# Fitting a nanobody to a helix and strand of a DUF1330 protein

The site on this DUF1330 domain-containing protein posed a mixed chemical problem. A binder had to cover hydrophobic side chains on a helix, satisfy backbone groups on a neighbouring strand, and accommodate the glutamates on both. The structures here were computed, and every change in binding was a prediction rather than a measurement.

Target: MTAKIPEEGIEKFNEYESHVLPLLHEHGAKMERRLQSPDRLIEIHIIWFPSSQSFENYCTDPRRNEHIYLLVESGAEIELRVMKDLK

Starting nanobody: QVQLVESGGGLVQAGGSLRLSCAASGYTDSITFMGWFRQAPGKEREGVAAMFVKDGETLYADSVKGRFTISRDKGKNTVYLQMDSLKPEDTATYYCAALTSDGGSILRAHWGQGTQVTVSS

The two are predicted to dock like this:
């Protein structure tokens, strides 16, 4: 996941993350890396999921819907890429 | 791109009703969320009502529950906000917003220009 966040939206985006990121472990997922640019306007997350179904279940988890206003108000643009681990 | 056009705002007396419309055009197949936000002078913009396109789930701010109803026209990418029992505190510019997901790869918000709602006592 890559997020581009306007400066005025950083606080709302952080609040959104505080509600939705804890749900990852309930889907068997693991945050392997959480990276932020020096200006705080870009975040990169490398997240492992045990299956594609687990990823879809996290993405559609209705508990995430309760916080949608924070994401929309933040103005963040979120890009998701499915990757293979090259050992 | 997606364009959002709001309509239906105006001046109404307390206790009255208004119905707002938000029509989406452009590449609308990727819309996953449509919702209403409002901003009163000197206040932060706040979420009012939302609809998730996939399952039709709705979400309301506590201040409007039981008074406002969001609905959608199935044949069109149009959402409505029925506002009943209006109060002077509901006076604000009302904005429509949509989230788009381009094949699940990019999630982006789109905003309308806003429509004024004024509730007089």
């Amino acid at each position: 996941m890559t997020a581009k966040i306007p400066e005025e939206g950083i606080e709302k985006f952080n609040e959104y993350e505080s509600h939705v990121l804890p749900l990852l472990h309930e889907h068997g997922a693991k945050m392997e890396r959480r990276l932020q640019s020096p200006d705080r306007l870009i975040e990169i997350h490398i997240i492992w999921f045990p299956s594609s179904q687990s990823f879809e279940n996290y993405c559609t988890d209705p508990r995430r819907n309760e916080h949608i206003y924070l994401l929309v108000e933040s103005g963040a643009e979120i890009e998701l890429r499915v990757m293979k681990d090259l050992k | 791109q997606v364009q959002l056009v709001e309509s239906g705002g105006g001046l109404v007396q307390a206790g009255g009703s208004l119905r707002l419309s938000c029509a989406a055009s452009g590449y609308t197949d990727s819309i996953t969320f449509m919702g209403w936000f409002r901003q009163a002078p000197g206040k932060e913009r706040e979420g009012v009502a939302a609809m998730f396109v996939k399952d039709g789930e709705t979400l309301y701010a506590d201040s409007v529950k039981g008074r406002f109803t969001i609905s959608r026209d199935k044949g069109k990418n149009t959402v409505y906000l029925q506002m009943d029992s209006l109060k002077p505190e509901d006076t604000a510019t009302y904005y429509c917003a949509a989230l788009t997901s381009d094949g699940g790869s990019i999630l982006r918000a789109h905003w309308g220009q806003g429509t004024q709602v004024t509730v007089s006592s």

Residues are numbered sequentially along each chain, not by an antibody scheme. Initially, the nanobody's CDR1, CDR2 and several framework residues met the target helix around Ile68, Tyr69 and Val72, while CDR3 made backbone hydrogen bonds to target Ile78 and Leu80. Each variant was made from the best design so far, the working design.

## 1. Positions 52 and 59

The first variant put leucine in place of Phe52 and arginine in place of Leu59. In CDR2, the phenylalanine had rested on target Asn65 and Ile68, the leucine on Glu66 and Tyr69. It scored far below the start. No reliable complex emerged, leaving the cause uncertain.

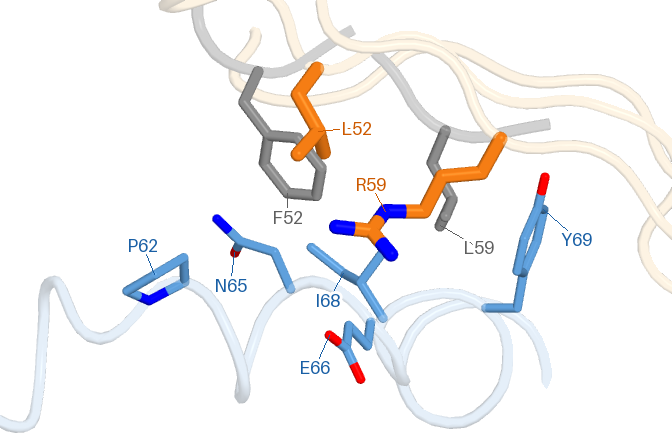
Leucine in place of Phe52 and arginine in place of Leu59, with old side chains gray, new ones orange, and target residues including Asn65, Ile68 and Tyr69 blue. Here and below, any dashes link polar atoms that lie close in one sampled model; the discussion ignores those that don't recur across predictions.

## 2. Positions 33, 52 and 105

Next came tryptophan in place of Phe33, methionine in place of Phe52 and asparagine in place of Ser105. Phe33, in CDR1, had touched target Ile68 and Val72; Phe52, target Asn65 and Ile68; and Ser105, in CDR3, the backbone of target Leu80.

This variant ranked better and became the working design. Those contacts persisted, and Trp33 also reached target Tyr69, so the larger ring plausibly covered the helix more fully. Elsewhere, binder Leu107 and Ala109 gained packing, while Glu44 lost its salt bridge to target Lys12.

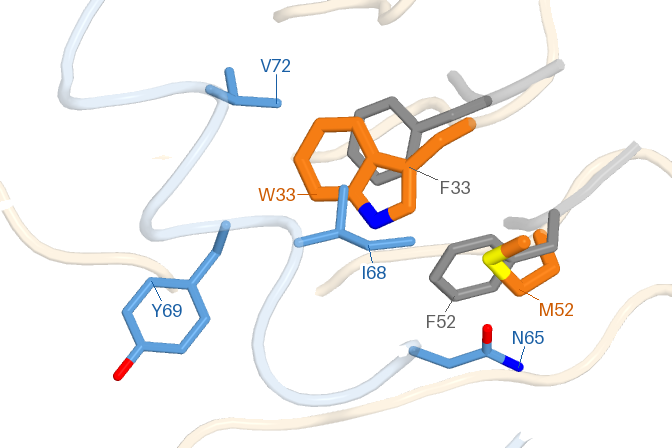
Tryptophan in place of Phe33 and methionine in place of Phe52, beside target Asn65, Ile68, Tyr69 and Val72.

## 3. Positions 57, 103 and 105

Arginine went in place of Glu57, serine in place of Gly103 and glycine in place of Asn105. Glu57 had hydrogen-bonded to target Asn65 and Asn105 to target Leu80; Gly103 had no steady partner. Predicted affinity was lower. Gly105 kept the backbone bond and Ser103 stayed free, but Arg57 only grazed the target. The lost hydrogen bond or a looser CDR3 may have been responsible.

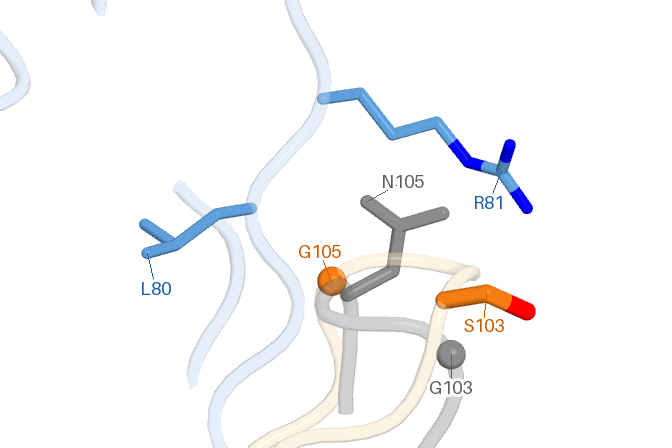
Glycine in place of Asn105 and serine in place of Gly103, with target Leu80 and Arg81.

## 4. Positions 104 and 107

This variant carried serine in place of Gly104, which had no regular contact, and glutamine in place of Leu107, which packed against target Ile78 and bonded to its backbone. It ranked about level and was not kept. Ser104 brushed the strand, and Gln107 lost the packing but retained the bond, suggesting that the backbone mattered more here.

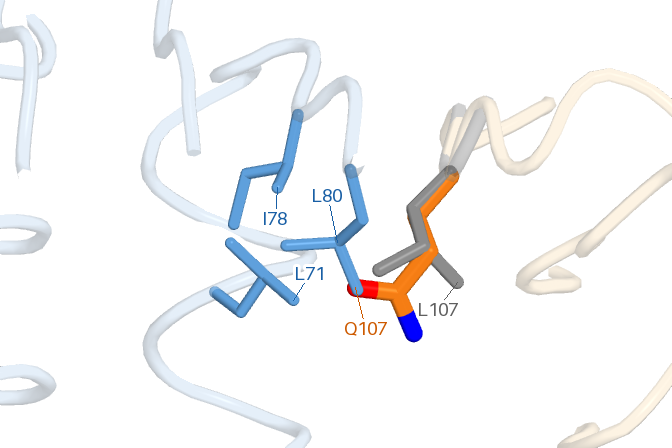
Glutamine in place of Leu107, near target Leu71, Ile78 and Leu80.

## 5. Positions 59 and 109

Threonine in place of Leu59 and isoleucine in place of Ala109 altered residues lying against target Glu66 and Val72, respectively. The pair ranked far worse, with no dependable binding mode. Branching close to the backbone may have fitted poorly at either site.

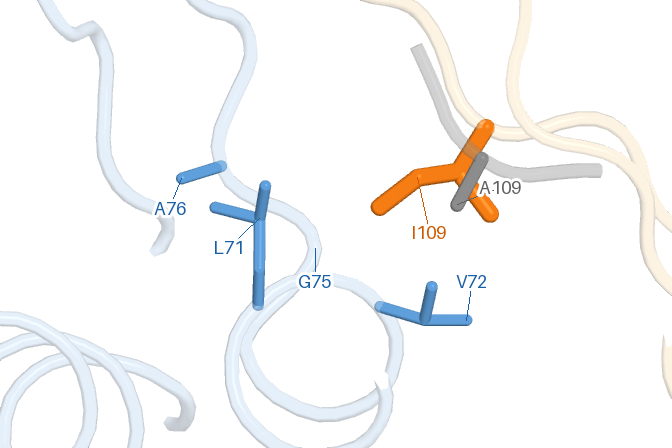
Isoleucine in place of Ala109, with target Leu71, Val72, Gly75 and Ala76.

## 6. Positions 107 and 109

CDR3 received phenylalanine in place of Leu107 and tryptophan in place of Ala109, where it had touched target Ile78 and Val72. Predicted affinity was far lower, and the nanobody could not be placed with confidence. The rings perhaps needed more room than lay between helix and strand.

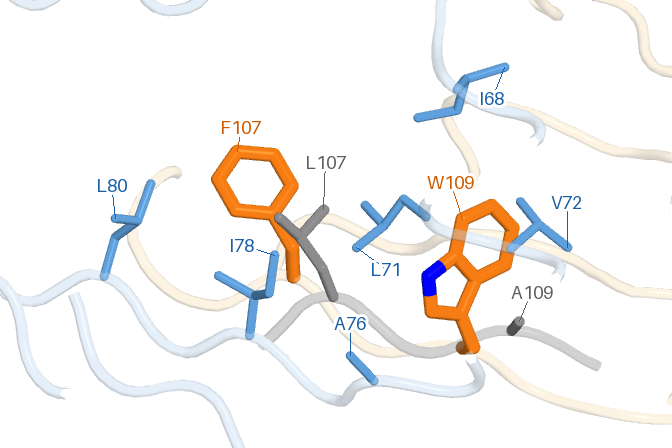
Phenylalanine in place of Leu107 and tryptophan in place of Ala109, near target Leu71, Val72 and Ile78.

## 7. Positions 33 and 105

Valine went in place of Trp33, which spanned target Ile68, Tyr69 and Val72, and glycine in place of Asn105, the backbone partner of target Leu80. The result scored far below the working design and lacked a convincing complex. Valine was probably too short to cover that patch, though glycine may have contributed.

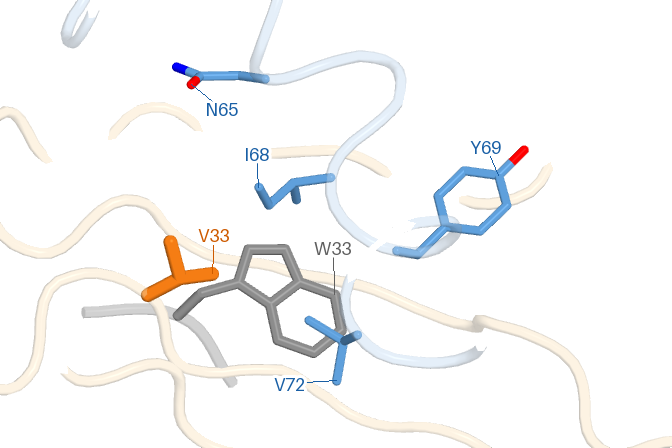
Valine in place of Trp33, facing target Asn65, Ile68, Tyr69 and Val72.

## 8. Positions 59 and 99

The edits were arginine in place of Leu59, against target Glu66, and isoleucine in place of Leu99, against target Val72. This variant ranked far worse. Its placement was too uncertain to explain why, but offering the glutamate a positive charge brought no evident benefit.

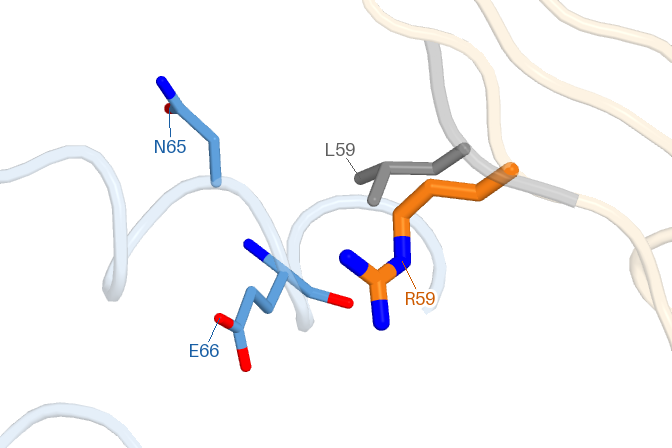
Arginine in place of Leu59, beside target Asn65 and Glu66.

## 9. Positions 33 and 105

Phenylalanine in place of Trp33 came with glycine in place of Asn105. The tryptophan had covered target Ile68, Tyr69 and Val72, and the asparagine had paired with Leu80. Predicted affinity was far lower.

Gly105 kept its backbone bond, but Phe33 missed target Tyr69 and Ala109 left target Val72, although some starting contacts returned. Since variant 3 carried the same glycine at less cost, losing tryptophan was the likelier cause.

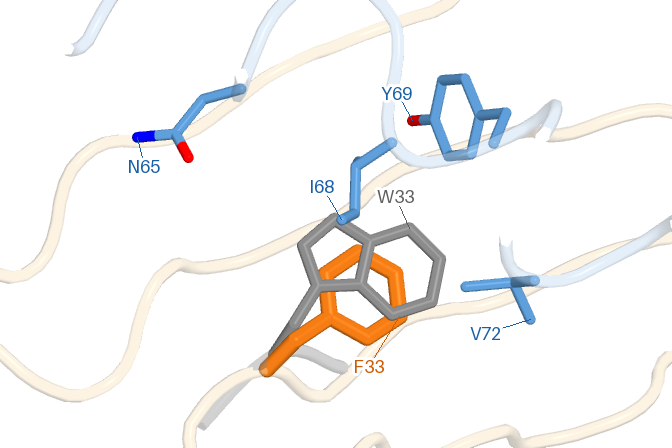
Phenylalanine in place of Trp33, with target Asn65, Ile68, Tyr69 and Val72.

## 10. Positions 59 and 99

Valine in place of Leu59 and lysine in place of Leu99 changed the side chains meeting target Glu66 and Val72. The variant scored far below the working design, without a trustworthy pose. Burying lysine's charge against a hydrophobic surface could have been costly, as could shortening residue 59.

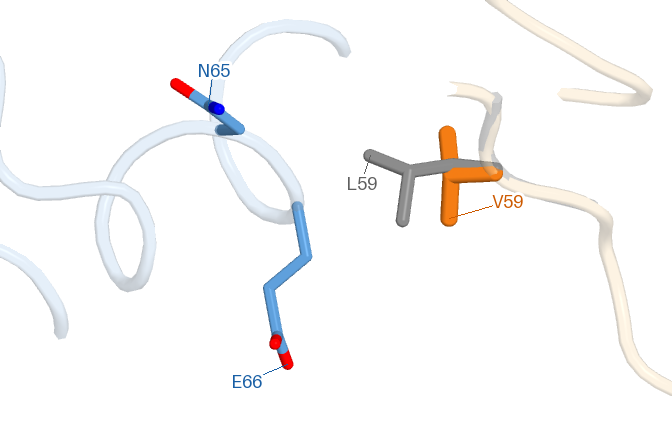
Valine in place of Leu59, laid onto the earlier design's pose, near target Asn65 and Glu66.

## 11. Positions 52 and 59

CDR2 took histidine in place of Met52, which touched target Asn65 and Ile68, and proline in place of Leu59, which touched target Glu66. It ranked worse. His52 preserved the packing and added a hydrogen bond to the backbone of target Asn65, whereas Pro59 lost steady contact, making proline the more plausible liability.

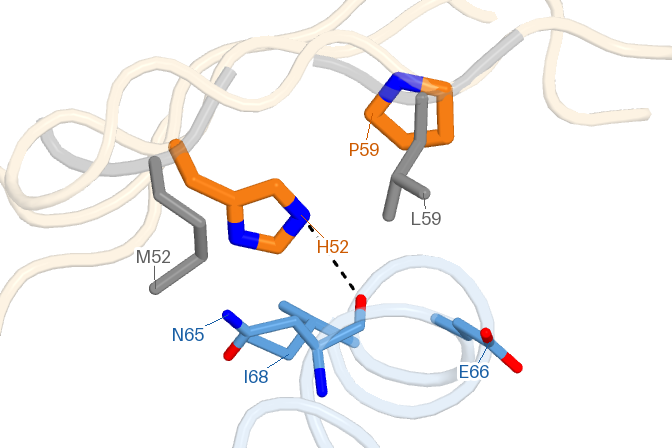
Histidine in place of Met52 and proline in place of Leu59, with target Asn65, Glu66 and Ile68.

## 12. Positions 33, 59 and 105

This variant combined leucine in place of Trp33, arginine in place of Leu59 and tyrosine in place of Asn105. The originals had met the target's hydrophobic helix patch, Glu66 and Leu80, respectively. Predicted affinity was far lower. With no reliable structure, blame could not be assigned, although the result echoed earlier losses involving Trp33 and Leu59.

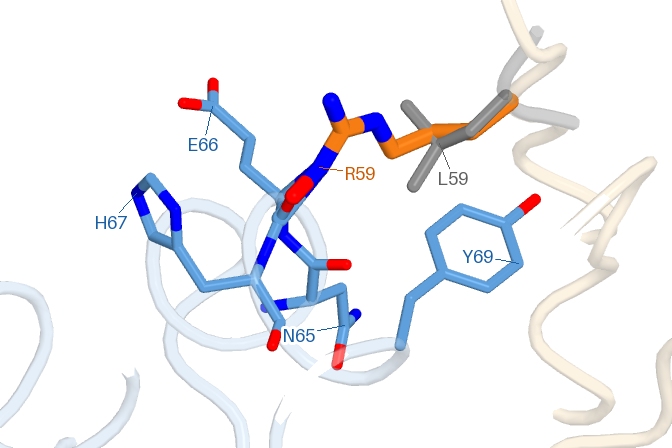
Arginine in place of Leu59, near target Asn65, Glu66, His67 and Tyr69.

## 13. Positions 105, 106 and 108

Valine went in place of Asn105, arginine in place of Ile106 and alanine in place of Arg108. Asn105 had paired with target Leu80, while Ile106 touched target Glu77 and Arg108 formed a salt bridge with it. The ranking was essentially unchanged, and the working design stayed. Val105 kept the backbone bond, and a new salt bridge from Arg106 to target Glu79 may have offset the one lost.

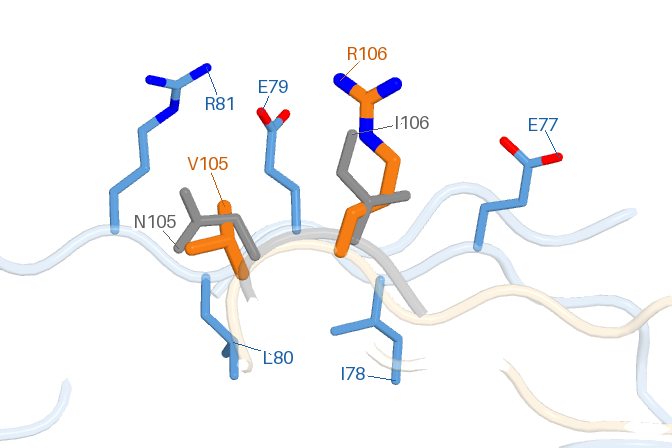
Valine in place of Asn105 and arginine in place of Ile106, along target Glu77 to Arg81.

## 14. Positions 107 and 109

CDR3 received isoleucine in place of Leu107 and proline in place of Ala109, which had contacted target Ile78 and Val72. The variant scored above the working design and replaced it. Ile107 retained both packing and backbone bond, while Pro109 touched target Gly75 as well as Val72. Proline's compact ring may have filled space and stiffened the loop, though neither edit was tested alone.

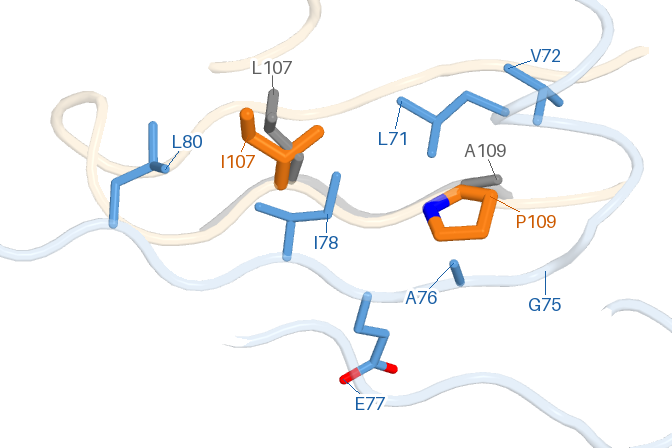
Isoleucine in place of Leu107 and proline in place of Ala109, near target Val72, Gly75 and Ile78.

## 15. Positions 59, 105 and 109

Next were isoleucine in place of Leu59, arginine in place of Asn105 and phenylalanine in place of Pro109. On the target, the leucine had touched Asn65 and Glu66, the asparagine Leu80, and the proline Val72 and Gly75. The combination ranked far worse and gave no credible pose. Crowding at 109 was a possible cause, consistent with variants 5 and 6.

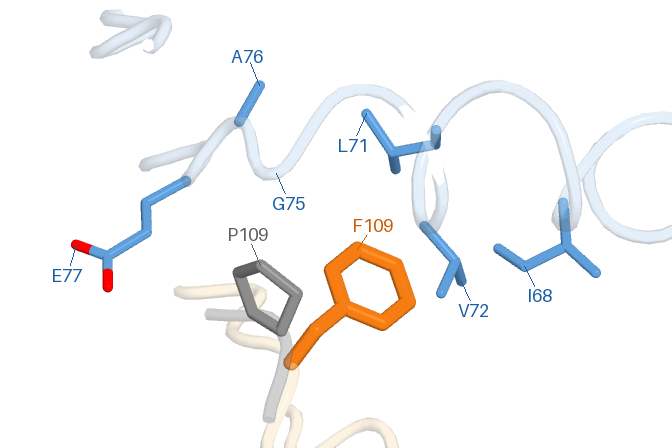
Phenylalanine in place of Pro109, with target Leu71, Val72, Gly75 and Ala76.

## 16. Positions 54 and 101

Arginine in place of Lys54, in CDR2, and methionine in place of Ser101, in CDR3, changed residues with no steady target contact. Predicted affinity was higher, and both edits were carried forward.

Arg54 only skimmed target Thr60 and Met101 found no partner, so their own contacts did not explain the gain. Binder Asn105 added a hydrogen bond to the backbone of target Leu80, and Ile106 met target Glu79, suggesting an indirect adjustment of CDR3.

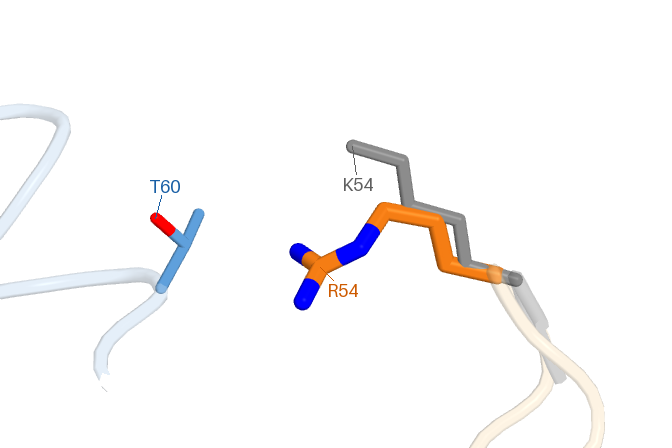
Arginine in place of Lys54, near target Thr60.

## 17. Positions 54, 97 and 108

Asparagine went in place of Arg54, and histidine in place of both Ala97 and Arg108. The first two had lightly touched target Thr60 and Val72, while Arg108 formed a salt bridge with target Glu77. The variant scored far below the working design, with no well-defined complex. Losing that charge pair or crowding position 97 might have been responsible.

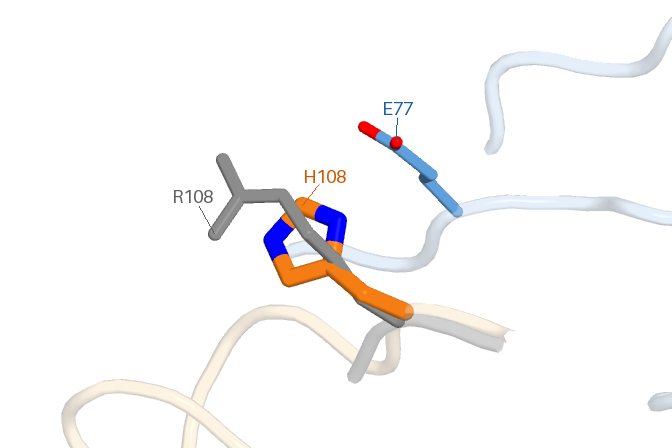
Histidine in place of Arg108, laid onto the earlier design's pose, beside target Glu77.

## The final design and what the target favored

Variant 16 was the best overall, ranking far better than the start, with a confidently predicted interface.

Final nanobody: QVQLVESGGGLVQAGGSLRLSCAASGYTDSITWMGWFRQAPGKEREGVAAMMVRDGETLYADSVKGRFTISRDKGKNTVYLQMDSLKPEDTATYYCAALTMDGGNIIRPHWGQGTQVTVSS

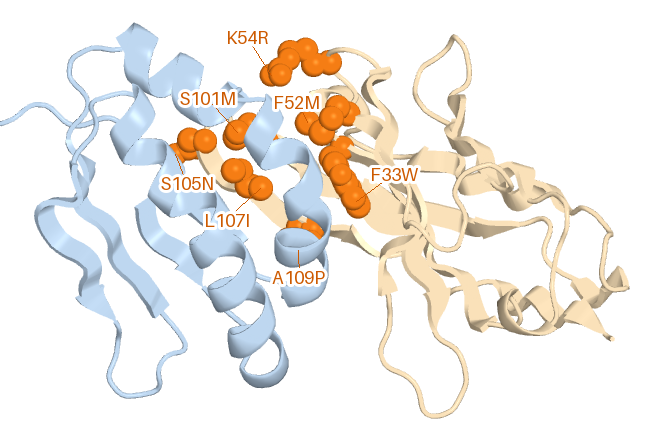
The whole final complex, with the target pale blue, the binder pale orange, and side chains that differ from the start as orange spheres.

On the helix, the predictions favored broad hydrophobic cover of target Ile68, Tyr69 and Val72, supplied by binder Trp33 with Phe37, Met52, Leu99 and Trp111. Alongside, binder Glu57 hydrogen-bonded to target Asn65, and Leu59 lay against target Asn65 and Glu66. Every variant replacing that leucine ranked worse, although each also carried other edits.

On the strand, they favored backbone pairing from binder positions 105 and 107 to target Leu80 and Ile78, with some latitude in side chains, and an arginine within reach of target Glu77 or Glu79. Between helix and strand, binder position 109 suited something compact, with proline in the best design. As far as combined edits could show, the changes to avoid were shrinking Trp33, replacing Leu59, placing a charge at 99 and putting a bulky side chain at 109.